# A minibinder against a hemerythrin family protein

The binder covers a largely hydrophobic helical surface, edged by polar side chains and an adjoining loop, on a putative hemerythrin family protein from *Magnetofaba australis*. It is a 67-residue miniprotein that meets this surface mainly with its second and fourth helices. All complexes described here are computer models, and the binding outcomes are predicted from them, not measured.

Target sequence: MWRDEEFSVGVASLDEQHKGLFSAFMNLGQSIENVYDDKALGVMLNLLFIQMEGYVKTHLRYEELLLEKWSFPELEAHKQKHDLLENELAAYKKCLDAAEDEQKKAIAQQISLFMERWLINHIQGDDRAYGPHLRKMGVV

Starting binder: SFEERLERLRRLGEKNLVAAIKYALQLSRGATKEEKKEIVKILREIAKGASKPYRKTINQAIEVIEE

A model of the two together, with the target as the first chain:
Amino acid sequence: MWRDEEFSVGVASLDEQHKGLFSAFMNLGQSIENVYDDKALGVMLNLLFIQMEGYVKTHLRYEELLLEKWSFPELEAHKQKHDLLENELAAYKKCLDAAEDEQKKAIAQQISLFMERWLINHIQGDDRAYGPHLRKMGVV
Amino acid sequence: SFEERLERLRRLGEKNLVAAIKYALQLSRGATKEEKKEIVKILREIAKGASKPYRKTINQAIEVIEE
Repeated sequence: MWRDEEFSVGVASLDEQHKGLFSAFMNLGQSIENVYDDKALGVMLNLLFIQMEGYVKTHLRYEELLLEKWSFPELEAHKQKHDLLENELAAYKKCLDAAEDEQKKAIAQQISLFMERWLINHIQGDDRAYGPHLRKMGVV
Repeated sequence: SFEERLERLRRLGEKNLVAAIKYALQLSRGATKEEKKEIVKILREIAKGASKPYRKTINQAIEVIEE
């Protein structure tokens, strides 16, 4: 659930990408409700994970390039948090790939909850730390 | 009609791959062998335009439909 006063970092491009990430995580959690069998569910979860992972990686690189361009002092610490997330995603992908079809629903629910929690903490803590810096540089 | 549903699948494949695969899986439920062949033909065309990870997942969808 996006709320500007809670989640905006003051940079429109980043706010739009953060909104897109919330939607991707919600789509992963919601798509498992209407699939008619476990094999079809497995295909849908693989597809949604690939889409989510791609969107996440694209956002993380965009954020890092923007922070580098405008000389954000804590860029390396910010990158390390991004690297940790990518490692967690890789671990979840291995877990999802290895799971039996009837276990995939529970794993997808864990992934959705993890990603939502991660994104909230990332936006409200780390990403908002750079907001004042970017606005000072004229980035809107 | 089934022809209209195939056309919808083609249009989805151009705009929203996740929706296209979901629709194809739904459409294949209760489909005849002949109808499944038509769905799979469209999925193979969609796969040609897709990146490698998506092609692998589309091929998995085809396997599910052809069961």

Each trial mutates the template, meaning the best design so far, and is compared with it.

## Trial 1. Valine 64 to isoleucine

Mutating valine 64 to isoleucine, in the binder's fourth helix, is expected to enhance affinity. Valine rests against target Lys39, and isoleucine keeps that contact while also reaching target Val43. The added carbon probably covers more hydrophobic surface without sacrificing the branched shape. This design becomes the template.

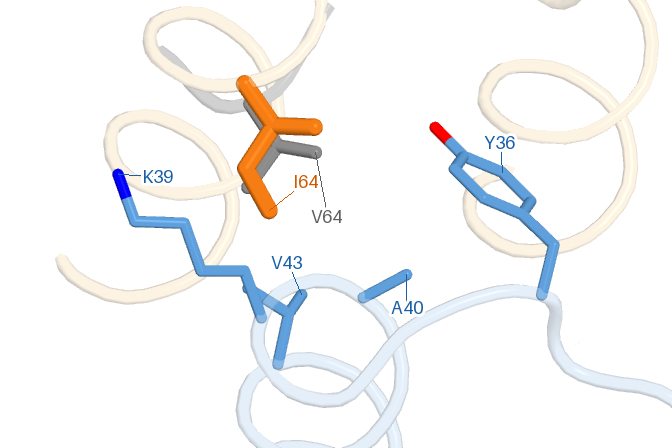
Valine 64 (gray) to isoleucine (orange), with target Tyr36, Lys39, Ala40 and Val43 in blue. The close-ups each come from a single predicted structure, whose polar contacts are dashed; the description keeps to bonds found in a majority of the models.

## Trial 2. Lysine 22 to leucine, glutamine 60 to arginine

With lysine 22 to leucine in the second helix and glutamine 60 to arginine in the fourth, predicted affinity falls sharply. Leucine retains the contact with target Met44 but cannot make lysine's hydrogen bond to the backbone of target Ser31. Glutamine only grazes target Val43 and Asn46, whereas arginine brings a positive charge close to target Lys39. The lost bond, the repulsion or both may be responsible, and neither mutation is kept.

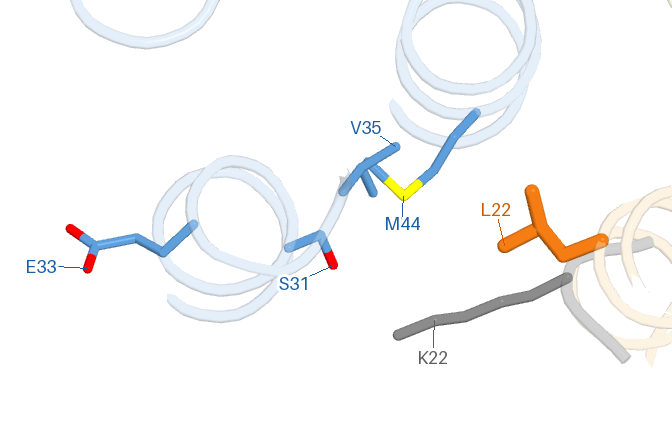
Lysine 22 to leucine, with target Ser31, Glu33, Val35 and Met44.

## Trial 3. Arginine 29 to tyrosine

The design carrying arginine 29 to tyrosine, in the loop after the second helix, is predicted to bind far worse. Arginine lightly brushes target Tyr36. The tyrosine cannot be placed reliably in the model, so the contacts offer no explanation. The template stands.

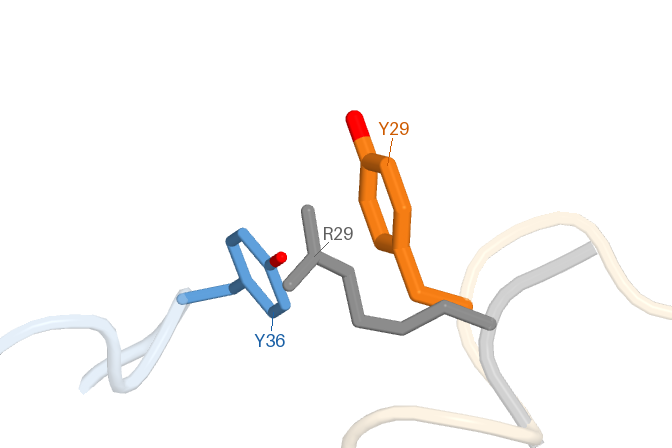
Arginine 29 to tyrosine, with target Tyr36.

## Trial 4. Isoleucine 21 to leucine, leucine 25 to methionine

Combining isoleucine 21 to leucine with leucine 25 to methionine, a turn apart in the second helix, is expected to reduce affinity greatly. Either residue at 21 touches target Leu47. At 25, methionine keeps target Ala40 but trades Met44 for Val43. Nearby, binder Leu17 gains target Leu47, and binder Val18 loses target Gln51. These shifts suggest that the helix sits differently, though neither mutation can be blamed alone. Both are discarded.

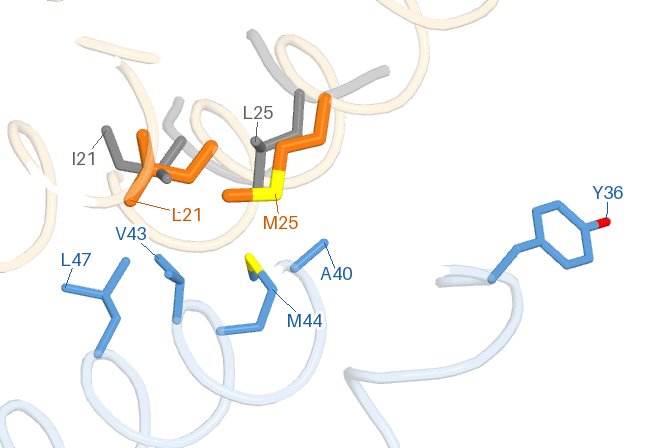
Leucine 25 to methionine and isoleucine 21 to leucine, with target Tyr36, Ala40, Val43, Met44 and Leu47.

## Trial 5. Threonine 57 to glutamate

Predicted affinity rises on changing threonine 57 to glutamate in the fourth helix. Threonine lies against target Val43 and Leu47. Glutamate gives up Val43, keeps Leu47, and runs alongside target Asn46, forming a hydrogen bond with it. It seems suited to the border of a hydrophobic patch, where its methylene groups can cover nonpolar surface while its carboxylate reaches an amide. Glu57 joins the template.

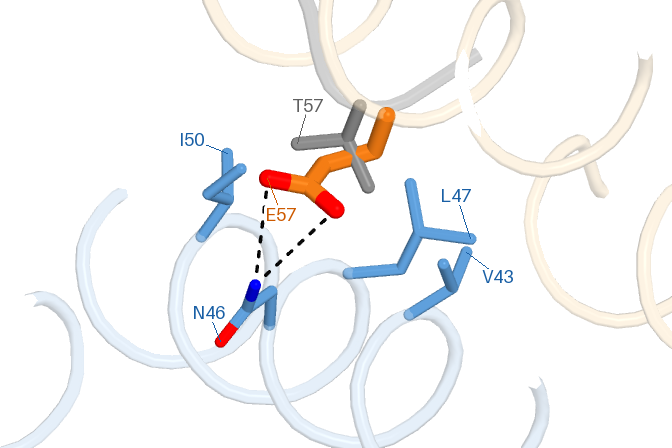
Threonine 57 to glutamate, with target Val43, Asn46, Leu47 and Ile50.

## Trial 6. Isoleucine 21 to valine, leucine 25 to phenylalanine

With isoleucine 21 to valine and leucine 25 to phenylalanine, the design is predicted to bind better. The smaller valine preserves contact with target Met44 and Leu47. Binder Leu25 touches target Tyr36 and Met44 in the current template, and phenylalanine extends this to Ala40 and Val43. Binder Asn16 also gains a hydrogen bond to target Gln51. Broader coverage by the flat ring is a plausible cause, although its effect is not separated from that of the valine. Both mutations are carried forward.

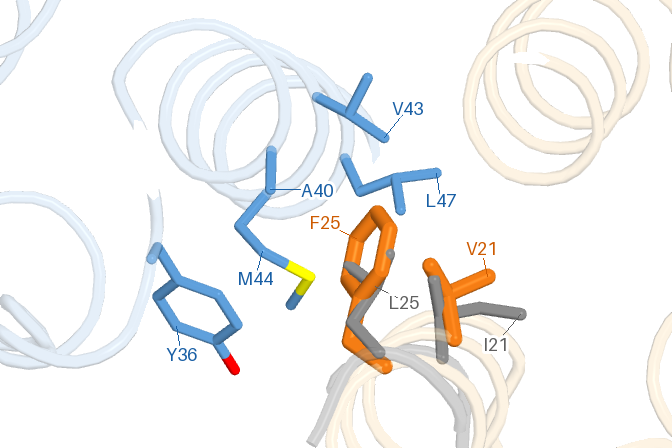
Leucine 25 to phenylalanine and isoleucine 21 to valine, with target Tyr36, Ala40, Val43, Met44 and Leu47.

## Trial 7. Alanine 61 to proline

Changing alanine 61 to proline, within the fourth helix, is expected to reduce affinity. Proline meets target Val43 more fully than alanine does, but neighboring contacts rearrange. Binder Pro53 leaves target Ile50, and the hydrogen bonds from binder Tyr54 to the target Gln51 backbone and between binder Glu57 and target Asn46 disappear. Glu57 instead touches Ile50 and forms a salt bridge with target Lys93. Proline lacks a backbone amide hydrogen and probably distorts the helix. Alanine stays.

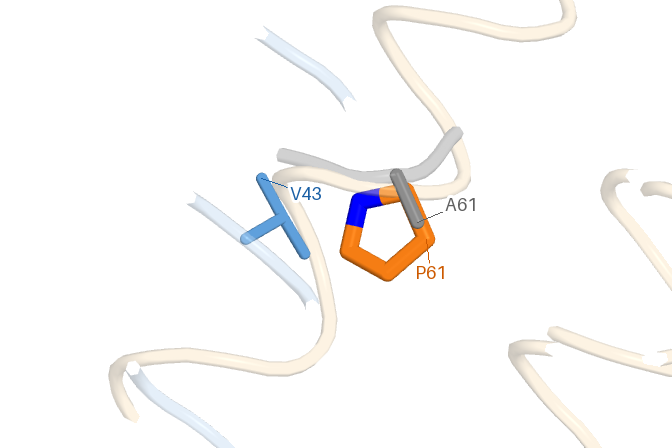
Alanine 61 to proline, with target Val43.

## Trial 8. Arginine 29 to lysine

The loop mutation arginine 29 to lysine leaves predicted affinity essentially unchanged. Both side chains lean on target Val35, and lysine adds a hydrogen bond to its backbone. Meanwhile binder Tyr54 loses its bond to the backbone of target Gln51, so gain and loss may cancel. The template keeps arginine.

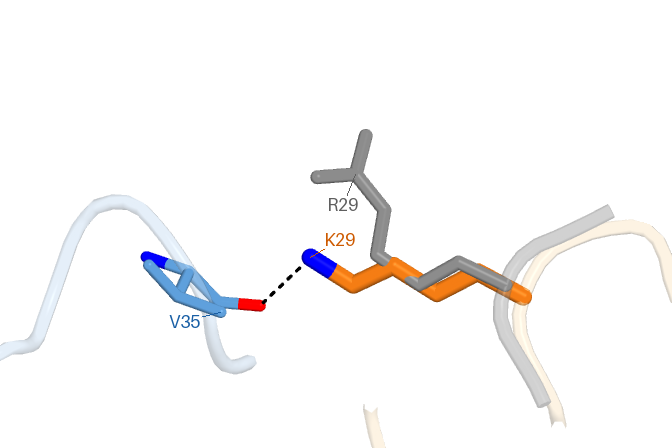
Arginine 29 to lysine, with target Val35.

## Trial 9. Glutamate 4 to alanine, arginine 29 to lysine

Pairing glutamate 4 to alanine with arginine 29 to lysine gives a design predicted to bind about as well as the template. Position 4, in the first helix, makes no lasting target contact with either residue. Lysine again bonds to the backbone of target Val35, here in place of arginine's packing. Since lysine alone is neutral, the alanine appears to matter little. Neither is adopted.

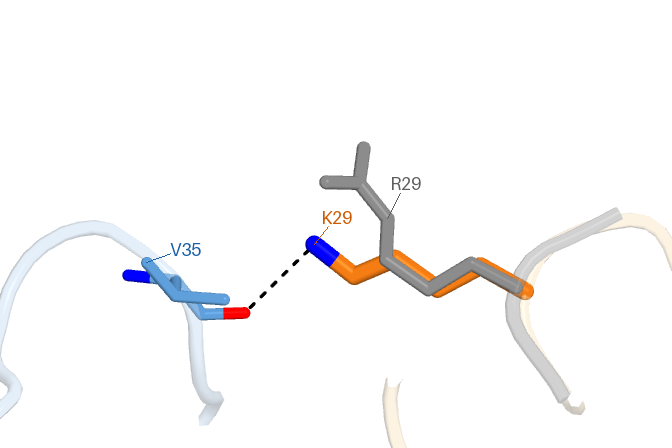
Arginine 29 to lysine, shown beside target Val35.

## Trial 10. Arginine 29 to aspartate, alanine 61 to methionine

Predicted affinity falls when arginine 29 to aspartate accompanies alanine 61 to methionine. The short aspartate loses the loop's contact with target Val35. Where alanine just skims target Val43, methionine spreads across Ala40, Val43 and Met44, while binder Phe25 loses target Tyr36, Val43 and Met44. Methionine may be displacing the ring from a surface it already covers, though the aspartate could also contribute. The template is retained.

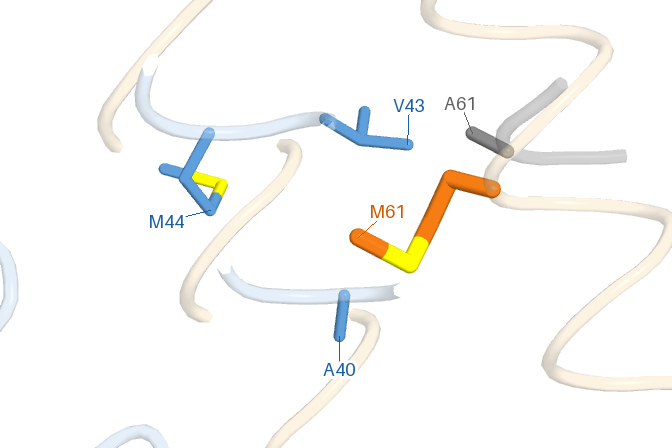
Alanine 61 to methionine, with target Ala40, Val43 and Met44.

## Trial 11. Phenylalanine 25 to leucine, glutamate 57 to isoleucine

The design with phenylalanine 25 to leucine and glutamate 57 to isoleucine is predicted to bind much worse. Leucine holds target Tyr36 and Met44 but lets go of Ala40 and Val43. Isoleucine touches target Val43, Asn46, Leu47 and Ile50, yet cannot make glutamate's hydrogen bond to Asn46. The bond between binder Asn16 and target Gln51 also goes. Wider nonpolar contact at 57 apparently fails to offset these losses, and the pair is dropped.

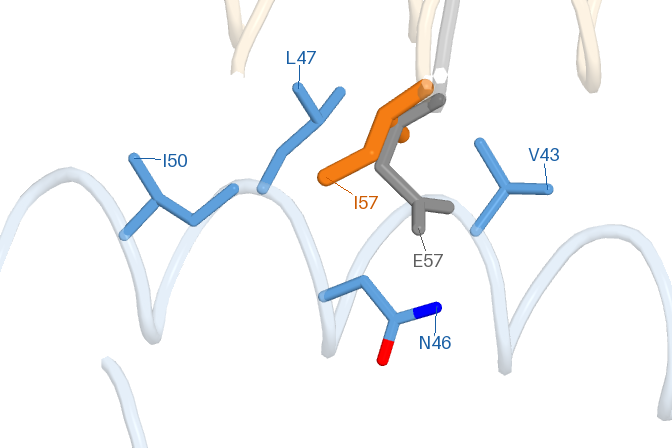
Glutamate 57 to isoleucine, with target Val43, Asn46, Leu47 and Ile50.

## Trial 12. Valine 21 to alanine

Shortening valine 21 to alanine in the second helix is expected to have little effect on affinity. Valine sits against target Met44 and Leu47, which alanine scarcely reaches. Close packing here therefore seems dispensable, at least with binder Phe25 present. Valine remains in the template.

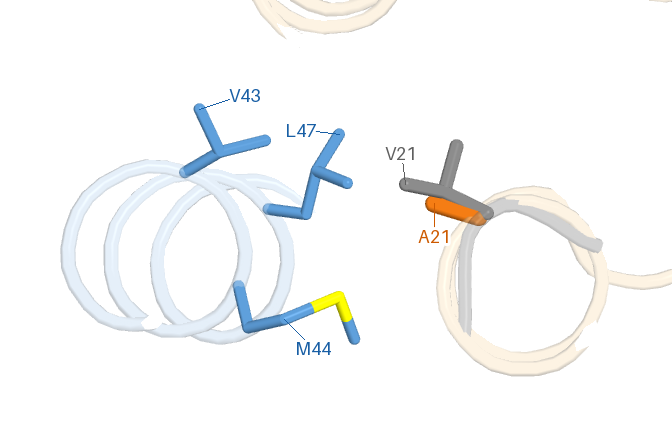
Valine 21 to alanine, with target Val43, Met44 and Leu47.

## Trial 13. Asparagine 16 to aspartate

Predicted affinity holds steady with asparagine 16 to aspartate, in the loop before the second helix. Both residues form a hydrogen bond with target Gln51. They are alike in size and each offers an acceptor oxygen, which may explain their equivalence. The template keeps asparagine.

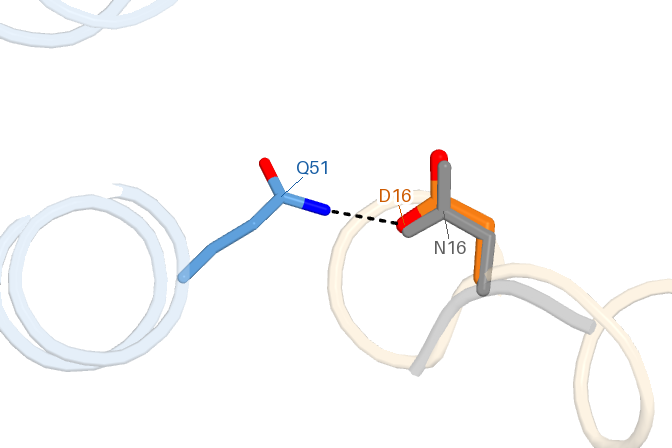
Asparagine 16 to aspartate, with target Gln51.

## Trial 14. Lysine 15 to glutamate

After the charge reversal lysine 15 to glutamate, in the first helix, the design is predicted to bind much as before. Neither side chain engages the target consistently, so charge here probably matters little. A new contact between binder Ile64 and target Ala40 brings no evident benefit, and the mutation is not kept.

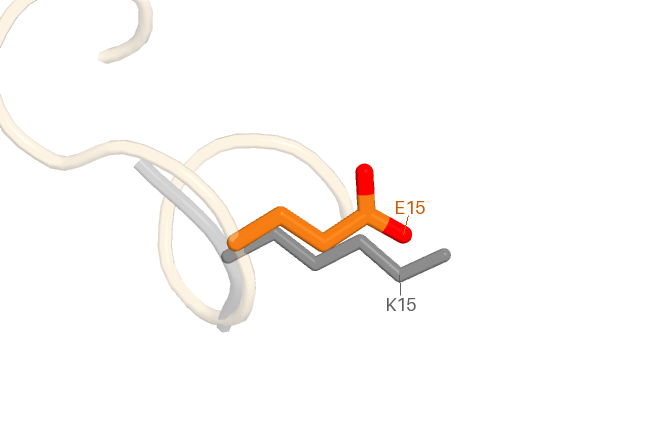
Lysine 15 to glutamate, with no target residue near enough to be drawn.

## Trial 15. Glutamine 60 to methionine

Mutating glutamine 60 to methionine in the fourth helix is expected to leave affinity about the same. Both side chains lie against target Val43, suggesting that an uncharged chain of this length serves whether its tip is polar or not. Glutamine stays.

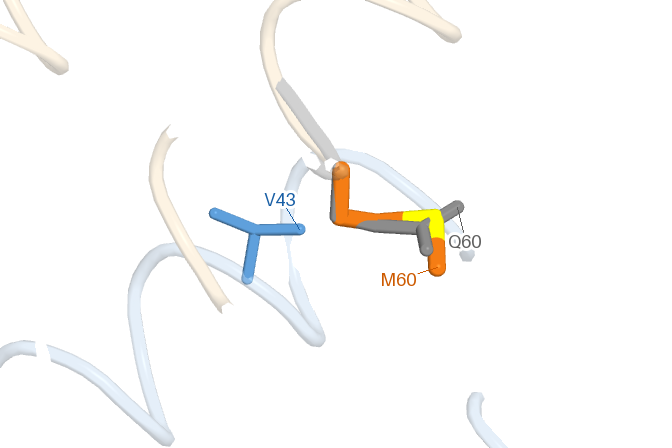
Glutamine 60 to methionine, with target Val43.

## Trial 16. Arginine 29 to leucine

With arginine 29 to leucine, predicted affinity hardly moves. Arginine rests on target Val35, while leucine makes only glancing contact with target Val35 and Tyr36. This binder loop position seems to need neither a positive charge nor tight packing. The template is unchanged.

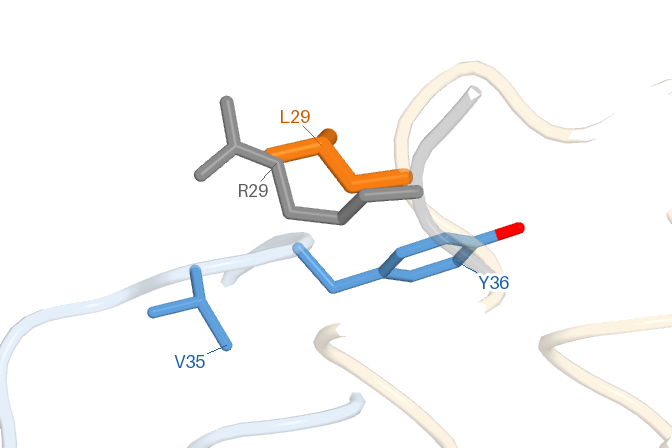
Arginine 29 to leucine, with target Val35 and Tyr36.

## The resulting design

The best design overall is the one from trial 6, which is predicted to bind far better than the starting binder. It carries isoleucine 21 to valine, leucine 25 to phenylalanine, threonine 57 to glutamate and valine 64 to isoleucine.

Final binder: SFEERLERLRRLGEKNLVAAVKYAFQLSRGATKEEKKEIVKILREIAKGASKPYRKEINQAIEIIEE

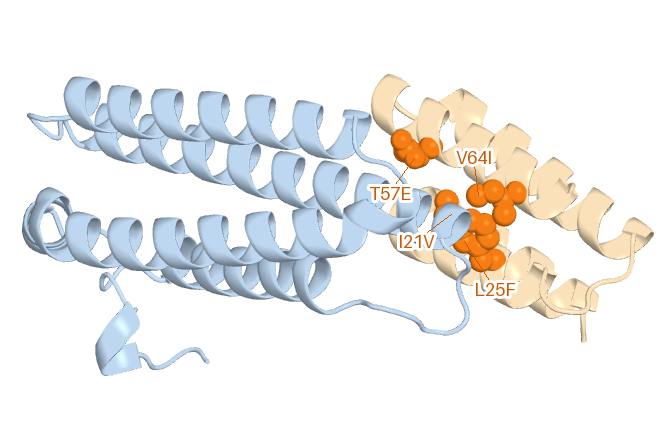
The whole final complex, with the target pale blue, the binder pale orange and the mutated side chains as orange spheres.

## What this target wants from a binder

The predictions favor hydrophobic coverage of the target helix. On the binder's second helix, they favor phenylalanine at 25, spanning target Tyr36, Ala40, Val43 and Met44, together with a small nonpolar residue at 21. Binder Val18 covers target Leu47, Leu48 and Gln51, and binder Lys22 lies along target Met44. On the fourth helix, Pro53 and Tyr54 cover target Ile50, Tyr54 also meets target Leu47, and isoleucine is preferred to valine at 64, beside target Lys39.

Around this core, the models favor polar partners: glutamate at 57 for target Asn46, and asparagine or aspartate at 16 for target Gln51. Binder Tyr54 bonds to the Gln51 backbone and binder Glu67 forms a salt bridge with target Lys39, though neither is tested by mutation. Binder position 29 accepts arginine, lysine or leucine, 60 accepts glutamine or methionine, and 4 and 15 tolerate the changes tried.

The predictions disfavor tyrosine at 29 and proline at 61. On the less certain evidence of paired mutations, they also argue against crowding Phe25 with a large residue at 61, placing positive charge near target Lys39, combining leucine at 21 with methionine at 25, and giving up the hydrogen-bonding groups at 22 or 57.